Substitutions in a nanobody against NADH-quinone oxidoreductase subunit C

Our target was NADH-quinone oxidoreductase subunit C from Bacteroidota.

The target sequence: MADPTKEESTAAQDTAAAQDPTAQQNAQVLSLLHSLFGEATFSDVHEPYGLLTVTTKREHIHNIVAGLQKDETLKFHFLTTMCGINYPDNLNQELGMIYHLHSLIHNIRLRIKIFFPVADPVVPTLTDLYATANWMEREAYDFYGIIFTGHPNLRRILNVEDMDYFPMRRQYPLEDGTREDKTDLFFGR

The starting nanobody, numbered sequentially along its chain: QVQLVESGGGMVQPGGSLRLSCAASGFTIRNYLMSWVRRAPGKGPEWVSYIIEEYGLIDYADSVKGRFTISRDNAKNTLYLQMNSLKPEDTALYYCARLDFGGGYPGEIIWGQGTQVTVSS

Co-folded model of the target and the binder:
Amino acid sequence: MADPTKEESTAAQDTAAAQDPTAQQNAQVLSLLHSLFGEATFSDVHEPYGLLTVTTKREHIHNIVAGLQKDETLKFHFLTTMCGINYPDNLNQELGMIYHLHSLIHNIRLRIKIFFPVADPVVPTLTDLYATANWMEREAYDFYGIIFTGHPNLRRILNVEDMDYFPMRRQYPLEDGTREDKTDLFFGR
Amino acid sequence: QVQLVESGGGMVQPGGSLRLSCAASGFTIRNYLMSWVRRAPGKGPEWVSYIIEEYGLIDYADSVKGRFTISRDNAKNTLYLQMNSLKPEDTALYYCARLDFGGGYPGEIIWGQGTQVTVSS
């Protein structure tokens, strides 16, 4: 299918085994992250299935996303995913958020993770940066009880307001099969 | 089979109007982020507009704001772009795209084949 974001290249360049356009793009994005925010801000850097993935602290997430939104080089104009994750055996880091940023015109994707205690499940809202964050934060609140400070209308959507539990905060450890890809699909993200 | 097919392009005088259509099959457009992207001769791709119906969100690039309107017809499973007050710089191959929204991993972007718009002064 025609993809207007793909650059026309010579046949020799298309067949060059030493060049990996996805890895080159990921290296460019990682270099931007290090330049804007410092290398020490990020941990657990890897590229599962070609998707650059980094971990940071919740106190940095708003500044990082704001900086990437403003950056004119890669133009991250979509926040396409915000979803919760739960690792009950990770003491004081049982809950987390996954963020996907997308530059449609460059066809560049970036996954950012944060983790925090289930006992203090508070993160900053991104609704001031991306309108898409409003609904996605309400979904994460509804399923995980994650509180987004500054959200204009943080109330339950899929579960009734009088439900006294959060369905993705299991009282027992999650199975390994609830890894990010499966868990996210199950909850209709 | 998932597919997007654009139509409605053509030649038009400056100040004219065109309506582009993007017919979707194999999926329901209501459930996705739908977008228009254009590529002018000798230039890179430029994002034009998106709609996320579930969230009631619509947005436009500054270069087209006030002149272009994105919409959809869920009964026909078709995305539209109404282009008014067309300028020579709007000359481009226009694509519709489907993006996953809200999933744990972003899916592959689905593109149409594009439809040519030529604004000739």

However plausible they seem, the structures and binding effects here were predicted, not measured.

The first mutant carried I109V, in the nanobody's CDR3. We could not say what I109 touched, because the starting design had no reliable placement on the target. Predicted affinity rose, and this became the best design so far. V109 rested against target L104, which suggests that the shorter branched side chain fitted there more comfortably.

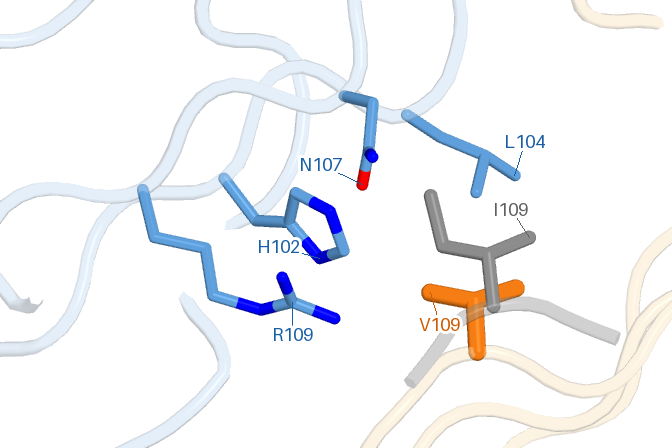
I109V near target H102, L104, N107 and R109, with the old side chain gray, the new one orange and target residues blue. Throughout, dashed lines are the polar contacts of just the one model drawn; some don't hold up in repeat predictions, and the text doesn't count them.

With V109 in place, we came to Y55T in CDR2. The tyrosine lay against target T132, W135 and M136 and hydrogen-bonded to target Y172. This mutant ranked far lower and had no dependable pose. A small polar residue probably covered that largely hydrophobic helical patch poorly.

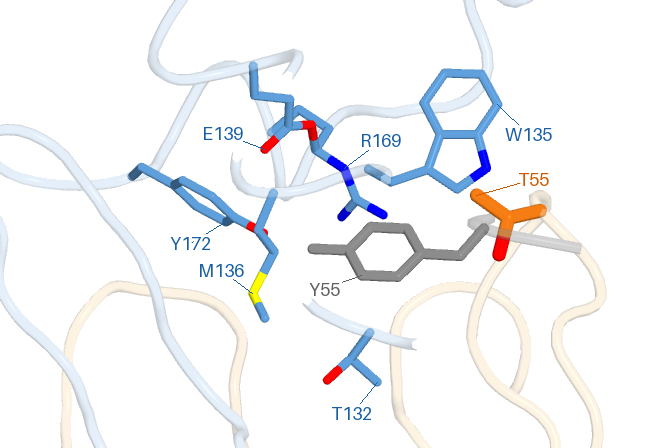
Y55T beside target T132, W135, M136 and Y172.

Y55D replaced the same tyrosine, on the same patch, with aspartate. The modelled interaction got much weaker, and the nanobody's placement became uncertain. Burying a negative charge against tryptophan and methionine was likely costly.

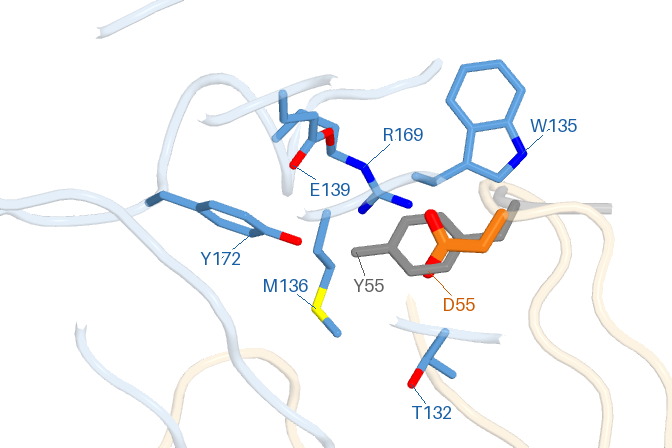
Y55D with target W135, M136, E139 and R169.

Y55V then offered that helix a small, branched hydrocarbon. Predicted affinity hardly moved, and the tyrosine stayed. Valine touched target W135, while the nanobody's F101 picked up the contact with target M136. Since valine and threonine have nearly the same shape, we can infer that nonpolar surface mattered more here than the ring or its hydrogen bond.

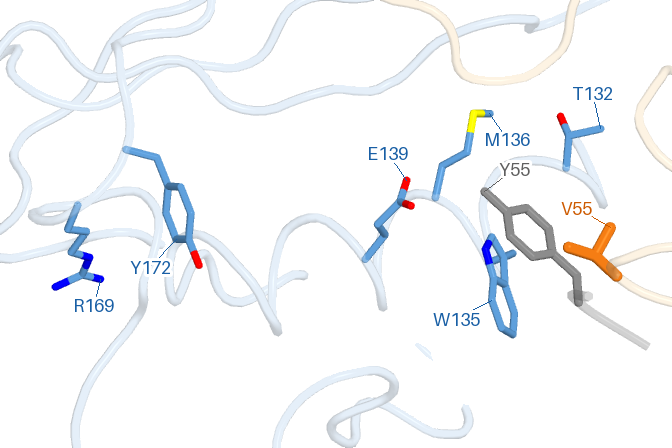
Y55V with target T132, W135, M136 and Y172.

Over in CDR1, S35M lengthened a serine that only grazed target F78 and L104. The mutant ranked lower than the best design so far. No trustworthy pose emerged, so it is only a guess that methionine needed more room than this spot offered.

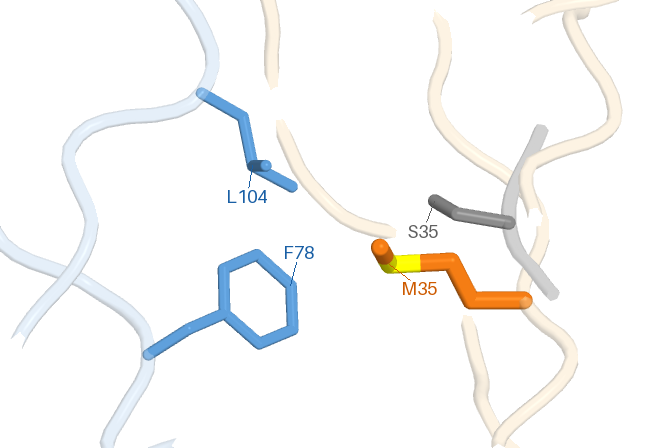
S35M near target F78 and L104.

Y50T, in CDR2, exchanged a tyrosine that leaned on target F78 for threonine. Predicted affinity fell sharply, and the complex could no longer be modelled with confidence. Threonine was presumably too short to replace the contact between aromatic rings.

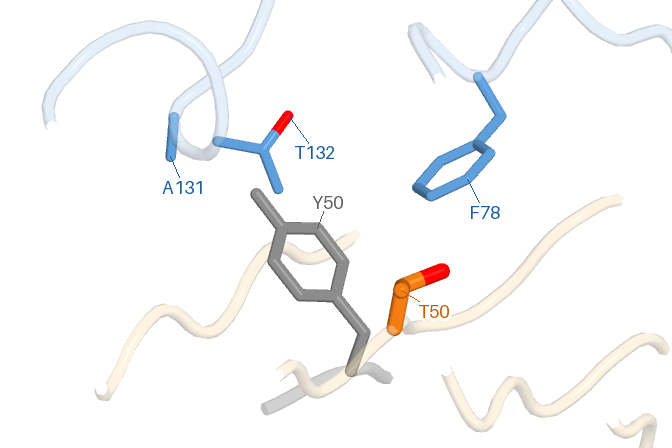
Y50T with target F78, A131 and T132.

Back at the tyrosine covering target T132, W135 and M136, Y55N introduced a neutral amide. It ranked far lower, with no settled placement. Charge alone therefore seemed unable to explain the aspartate result: small polar residues fared badly here whether charged or not.

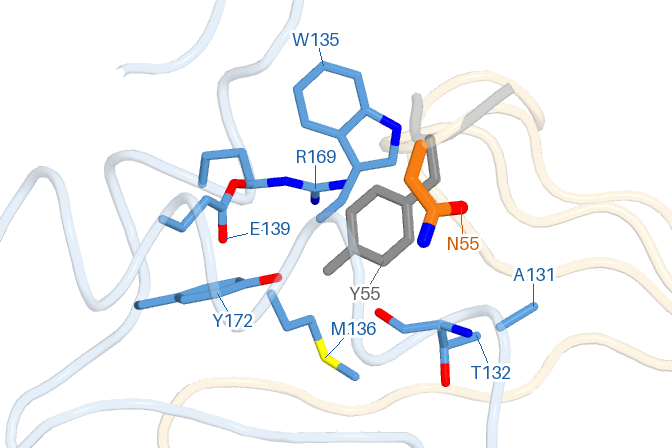
Y55N among target T132, W135, M136 and Y172.

In CDR3, F101L put leucine in place of a phenylalanine that sat against target T80. The modelled interaction became far weaker, and the pose was left in doubt. Both residues are hydrophobic, so the size or flatness of the ring may have been what counted.

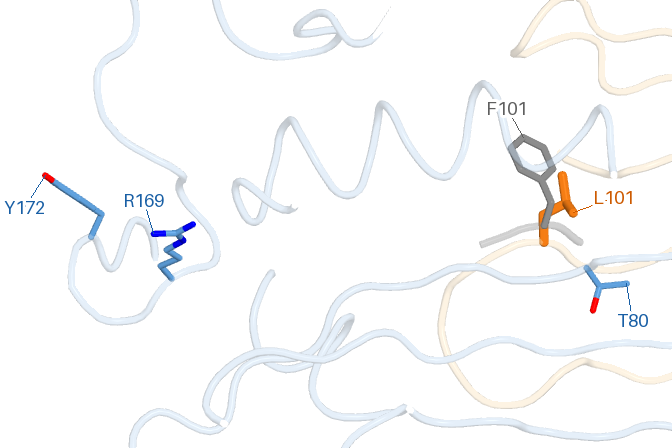
F101L beside target T80, R169 and Y172.

Two positions along, G103I gave a bulky side chain to a glycine that brushed target T81, C83 and H100. The mutant ranked higher, and the substitution was carried forward with V109. I103 made backbone hydrogen bonds to target T81 and H100 and lay against target K182. In the framework, R39 gained a salt bridge with target E7, and P45 met target T5. Replacing a flexible glycine may have steadied the loop.

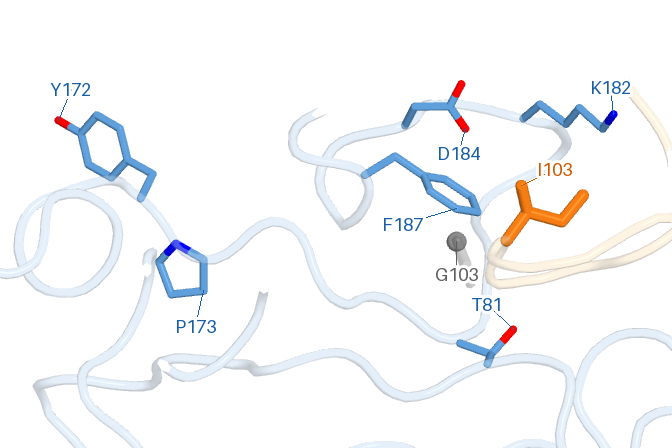
G103I with target T81, Y172, K182 and F187.

On that background, V109A trimmed the valine resting on target L104 to a methyl group. Predicted affinity fell steeply, and no reliable pose remained. With isoleucine apparently too large and alanine too small, this position seemed to need a close fit.

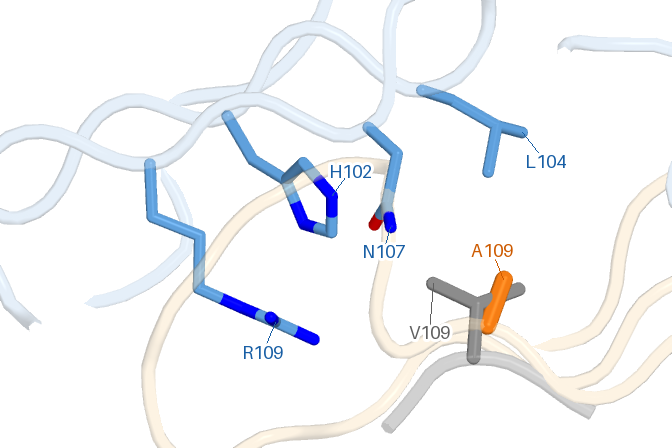
V109A near target H102, L104, N107 and R109.

F101Q put a polar amide where the phenylalanine now made only glancing contact with target T80 and F187. This one ranked far lower and could not be placed with confidence. Such light contacts do not explain the loss, though together with the leucine result it hints that the ring supported the shape of CDR3.

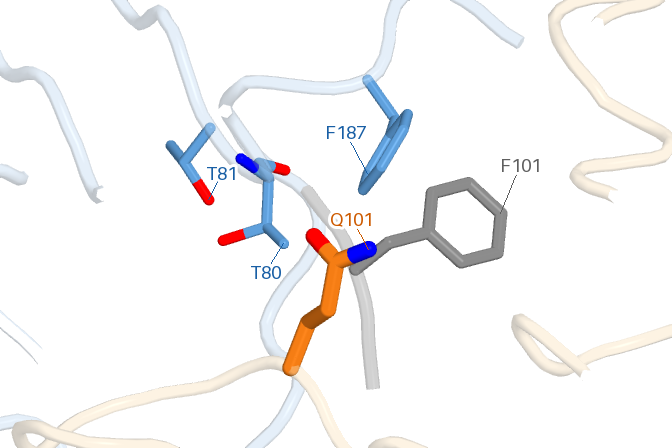
F101Q with target T80, T81 and F187.

Next came P106S, at a CDR3 proline that pressed against target H100 and R109. The modelled interaction got stronger, and S106 joined the best design so far. The pose shifted, with S106 forming a backbone hydrogen bond to target R109. The nanobody's Y105 left target P48, settled against target T80 and H100, and hydrogen-bonded to target H102. Meanwhile, its R39 lost the salt bridge to target E7, and its I103 lost the bond to target T81. Removing proline's constraint on the backbone probably let the loop sit better on the target's strands.

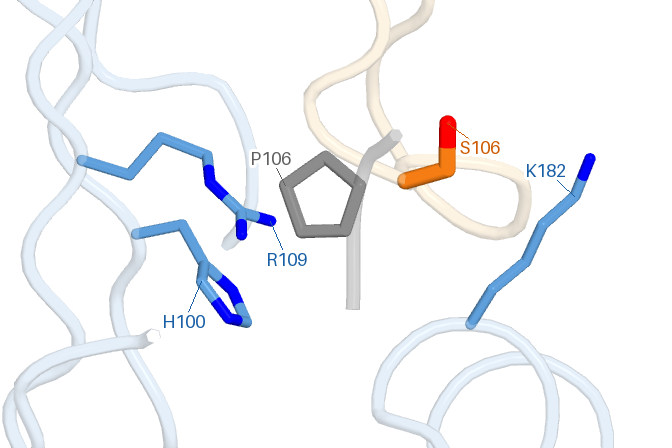
P106S beside target H100, R109 and K182.

In the shifted pose, the nanobody's I103 touched target F186, and I103S made it small and polar. The ranking was essentially unchanged, so isoleucine was retained. Serine found no consistent partner on the target. Perhaps the earlier gain came mostly from replacing glycine, or perhaps this side chain mattered less after the shift.

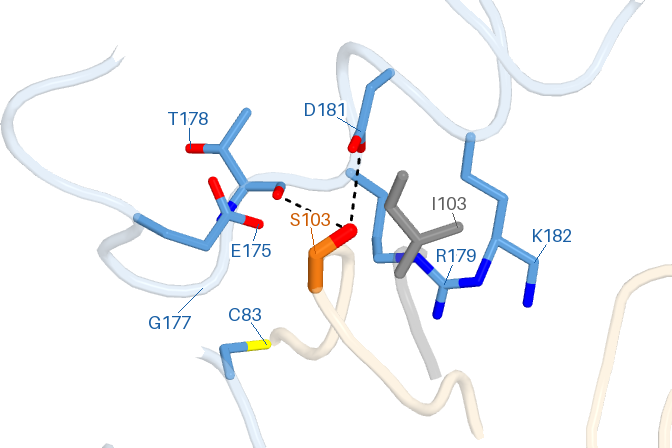
I103S with target C83, E175, R179 and K182.

S106R placed a long, positively charged side chain on the residue whose backbone bonded to target R109. Predicted affinity held about level, and serine stayed. Arginine kept that same bond, consistent with a position where the backbone mattered more than the side chain.

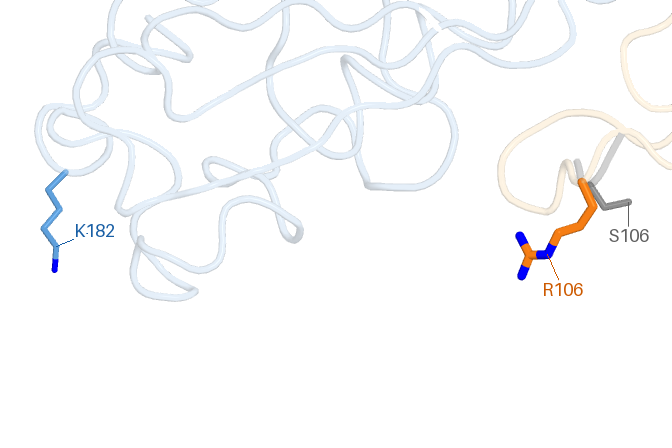
S106R shown with target K182.

In CDR2, L57V shortened a leucine lying on target A131 and T132. Predicted affinity rose, and valine was carried forward. It touched those same residues, so the contacts do not explain the gain. A compact side chain with fewer conformations may simply have settled more easily against the helix.

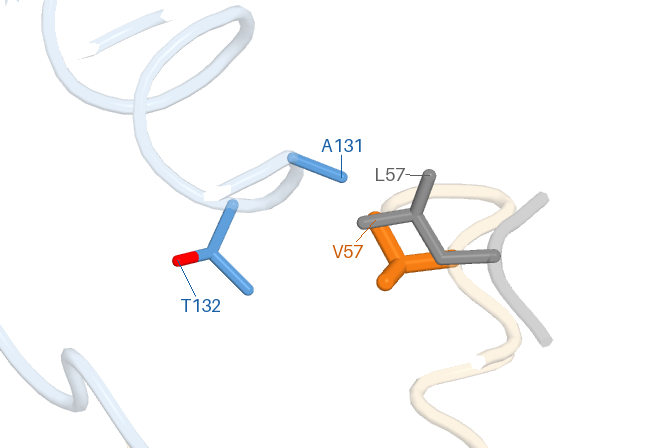
L57V beside target A131 and T132.

L99V made the same exchange in CDR3, where leucine reached target F78, H102 and L104. Here the modelled interaction got weaker. Valine kept target F78 and L104 but missed H102, and the nanobody's Y105 also lost its packing against that histidine. Leucine's extra reach apparently helped fill this part of the interface.

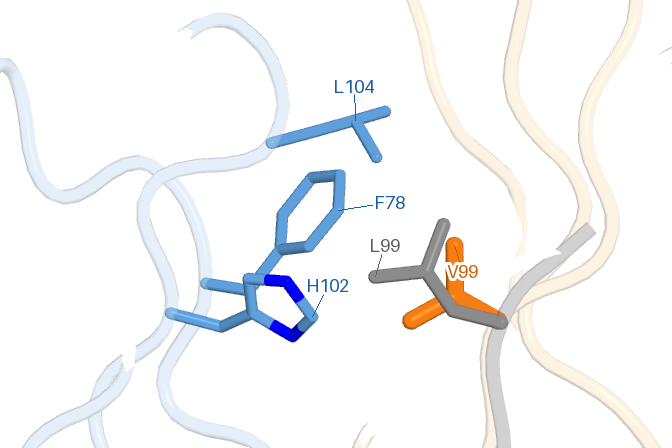
L99V among target F78, H102 and L104.

Y105V replaced the CDR3 tyrosine that spread across target T80, H100, H102 and R109 and hydrogen-bonded to H102. The mutant ranked far lower. Valine merely skimmed target T80, T81, H100 and R109, probably because it lacked both the breadth of the ring and its hydroxyl.

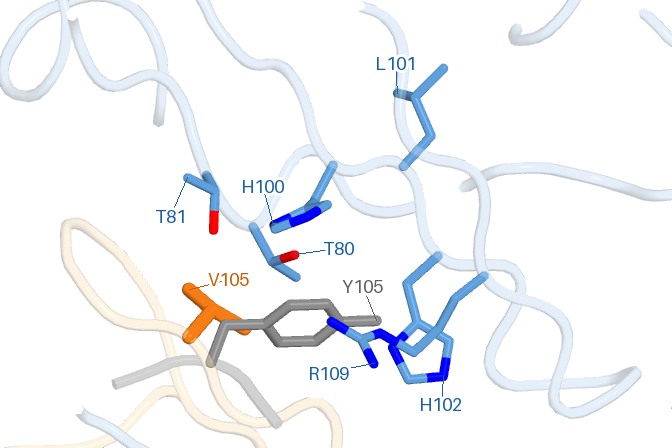
Y105V with target T80, H100, H102 and R109.

G107R added a large, charged side chain to a CDR3 glycine in faint contact with target H102 and R109. There was a large fall in predicted affinity. Arginine hydrogen-bonded to target Q25, G50 and N107, but the pose moved. The nanobody gained contacts from Y50 to target T132, F101 to target T80 and G102 to target R109. It lost the packing of Y55 on target T132 and of Y105 on target T80, along with the backbone pairing between its G102 and that same T80. Making room for arginine likely cost more than the new bonds returned.

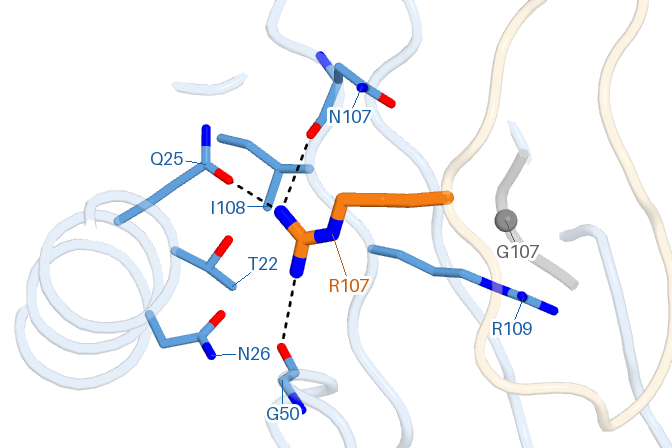
G107R near target Q25, G50, N107 and R109.

The best design overall combined L57V, G103I, P106S and I109V. It ranked far higher than the start and had a confidently predicted interface.

Its sequence: QVQLVESGGGMVQPGGSLRLSCAASGFTIRNYLMSWVRRAPGKGPEWVSYIIEEYGVIDYADSVKGRFTISRDNAKNTLYLQMNSLKPEDTALYYCARLDFGIGYSGEVIWGQGTQVTVSS

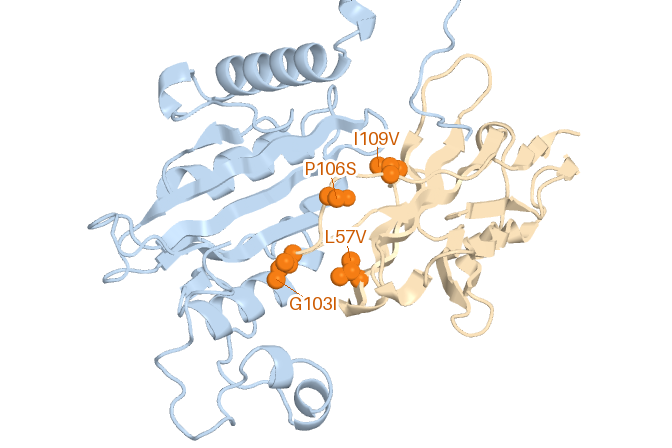
The whole final complex, with the target pale blue, the nanobody pale orange and the side chains that differ from the start as orange spheres.

So what did this target want from a binder? The predictions favored hydrophobic cover over target F78 and L104, supplied by the nanobody's L33, V37, W47, Y50, L99, V109 and W111. Size counted there, with a ring preferred at 50, leucine at 99 and valine at 109. Along the target's strands, they favored a tyrosine at nanobody position 105 and backbone hydrogen bonds from 102 and 106. Against the target's helix, they favored valine at nanobody position 57 and nonpolar surface, tyrosine or valine, at 55. Framework residues R39, P45, Y95 and W111 also met the target's N-terminus, though no substitution tested them.

Within the nanobody, the predictions argued against small polar residues at 55, against giving up the ring at 101, and against bulky additions at 35 or 107. Positions 103 and 106 looked more forgiving once glycine and proline, respectively, had been replaced.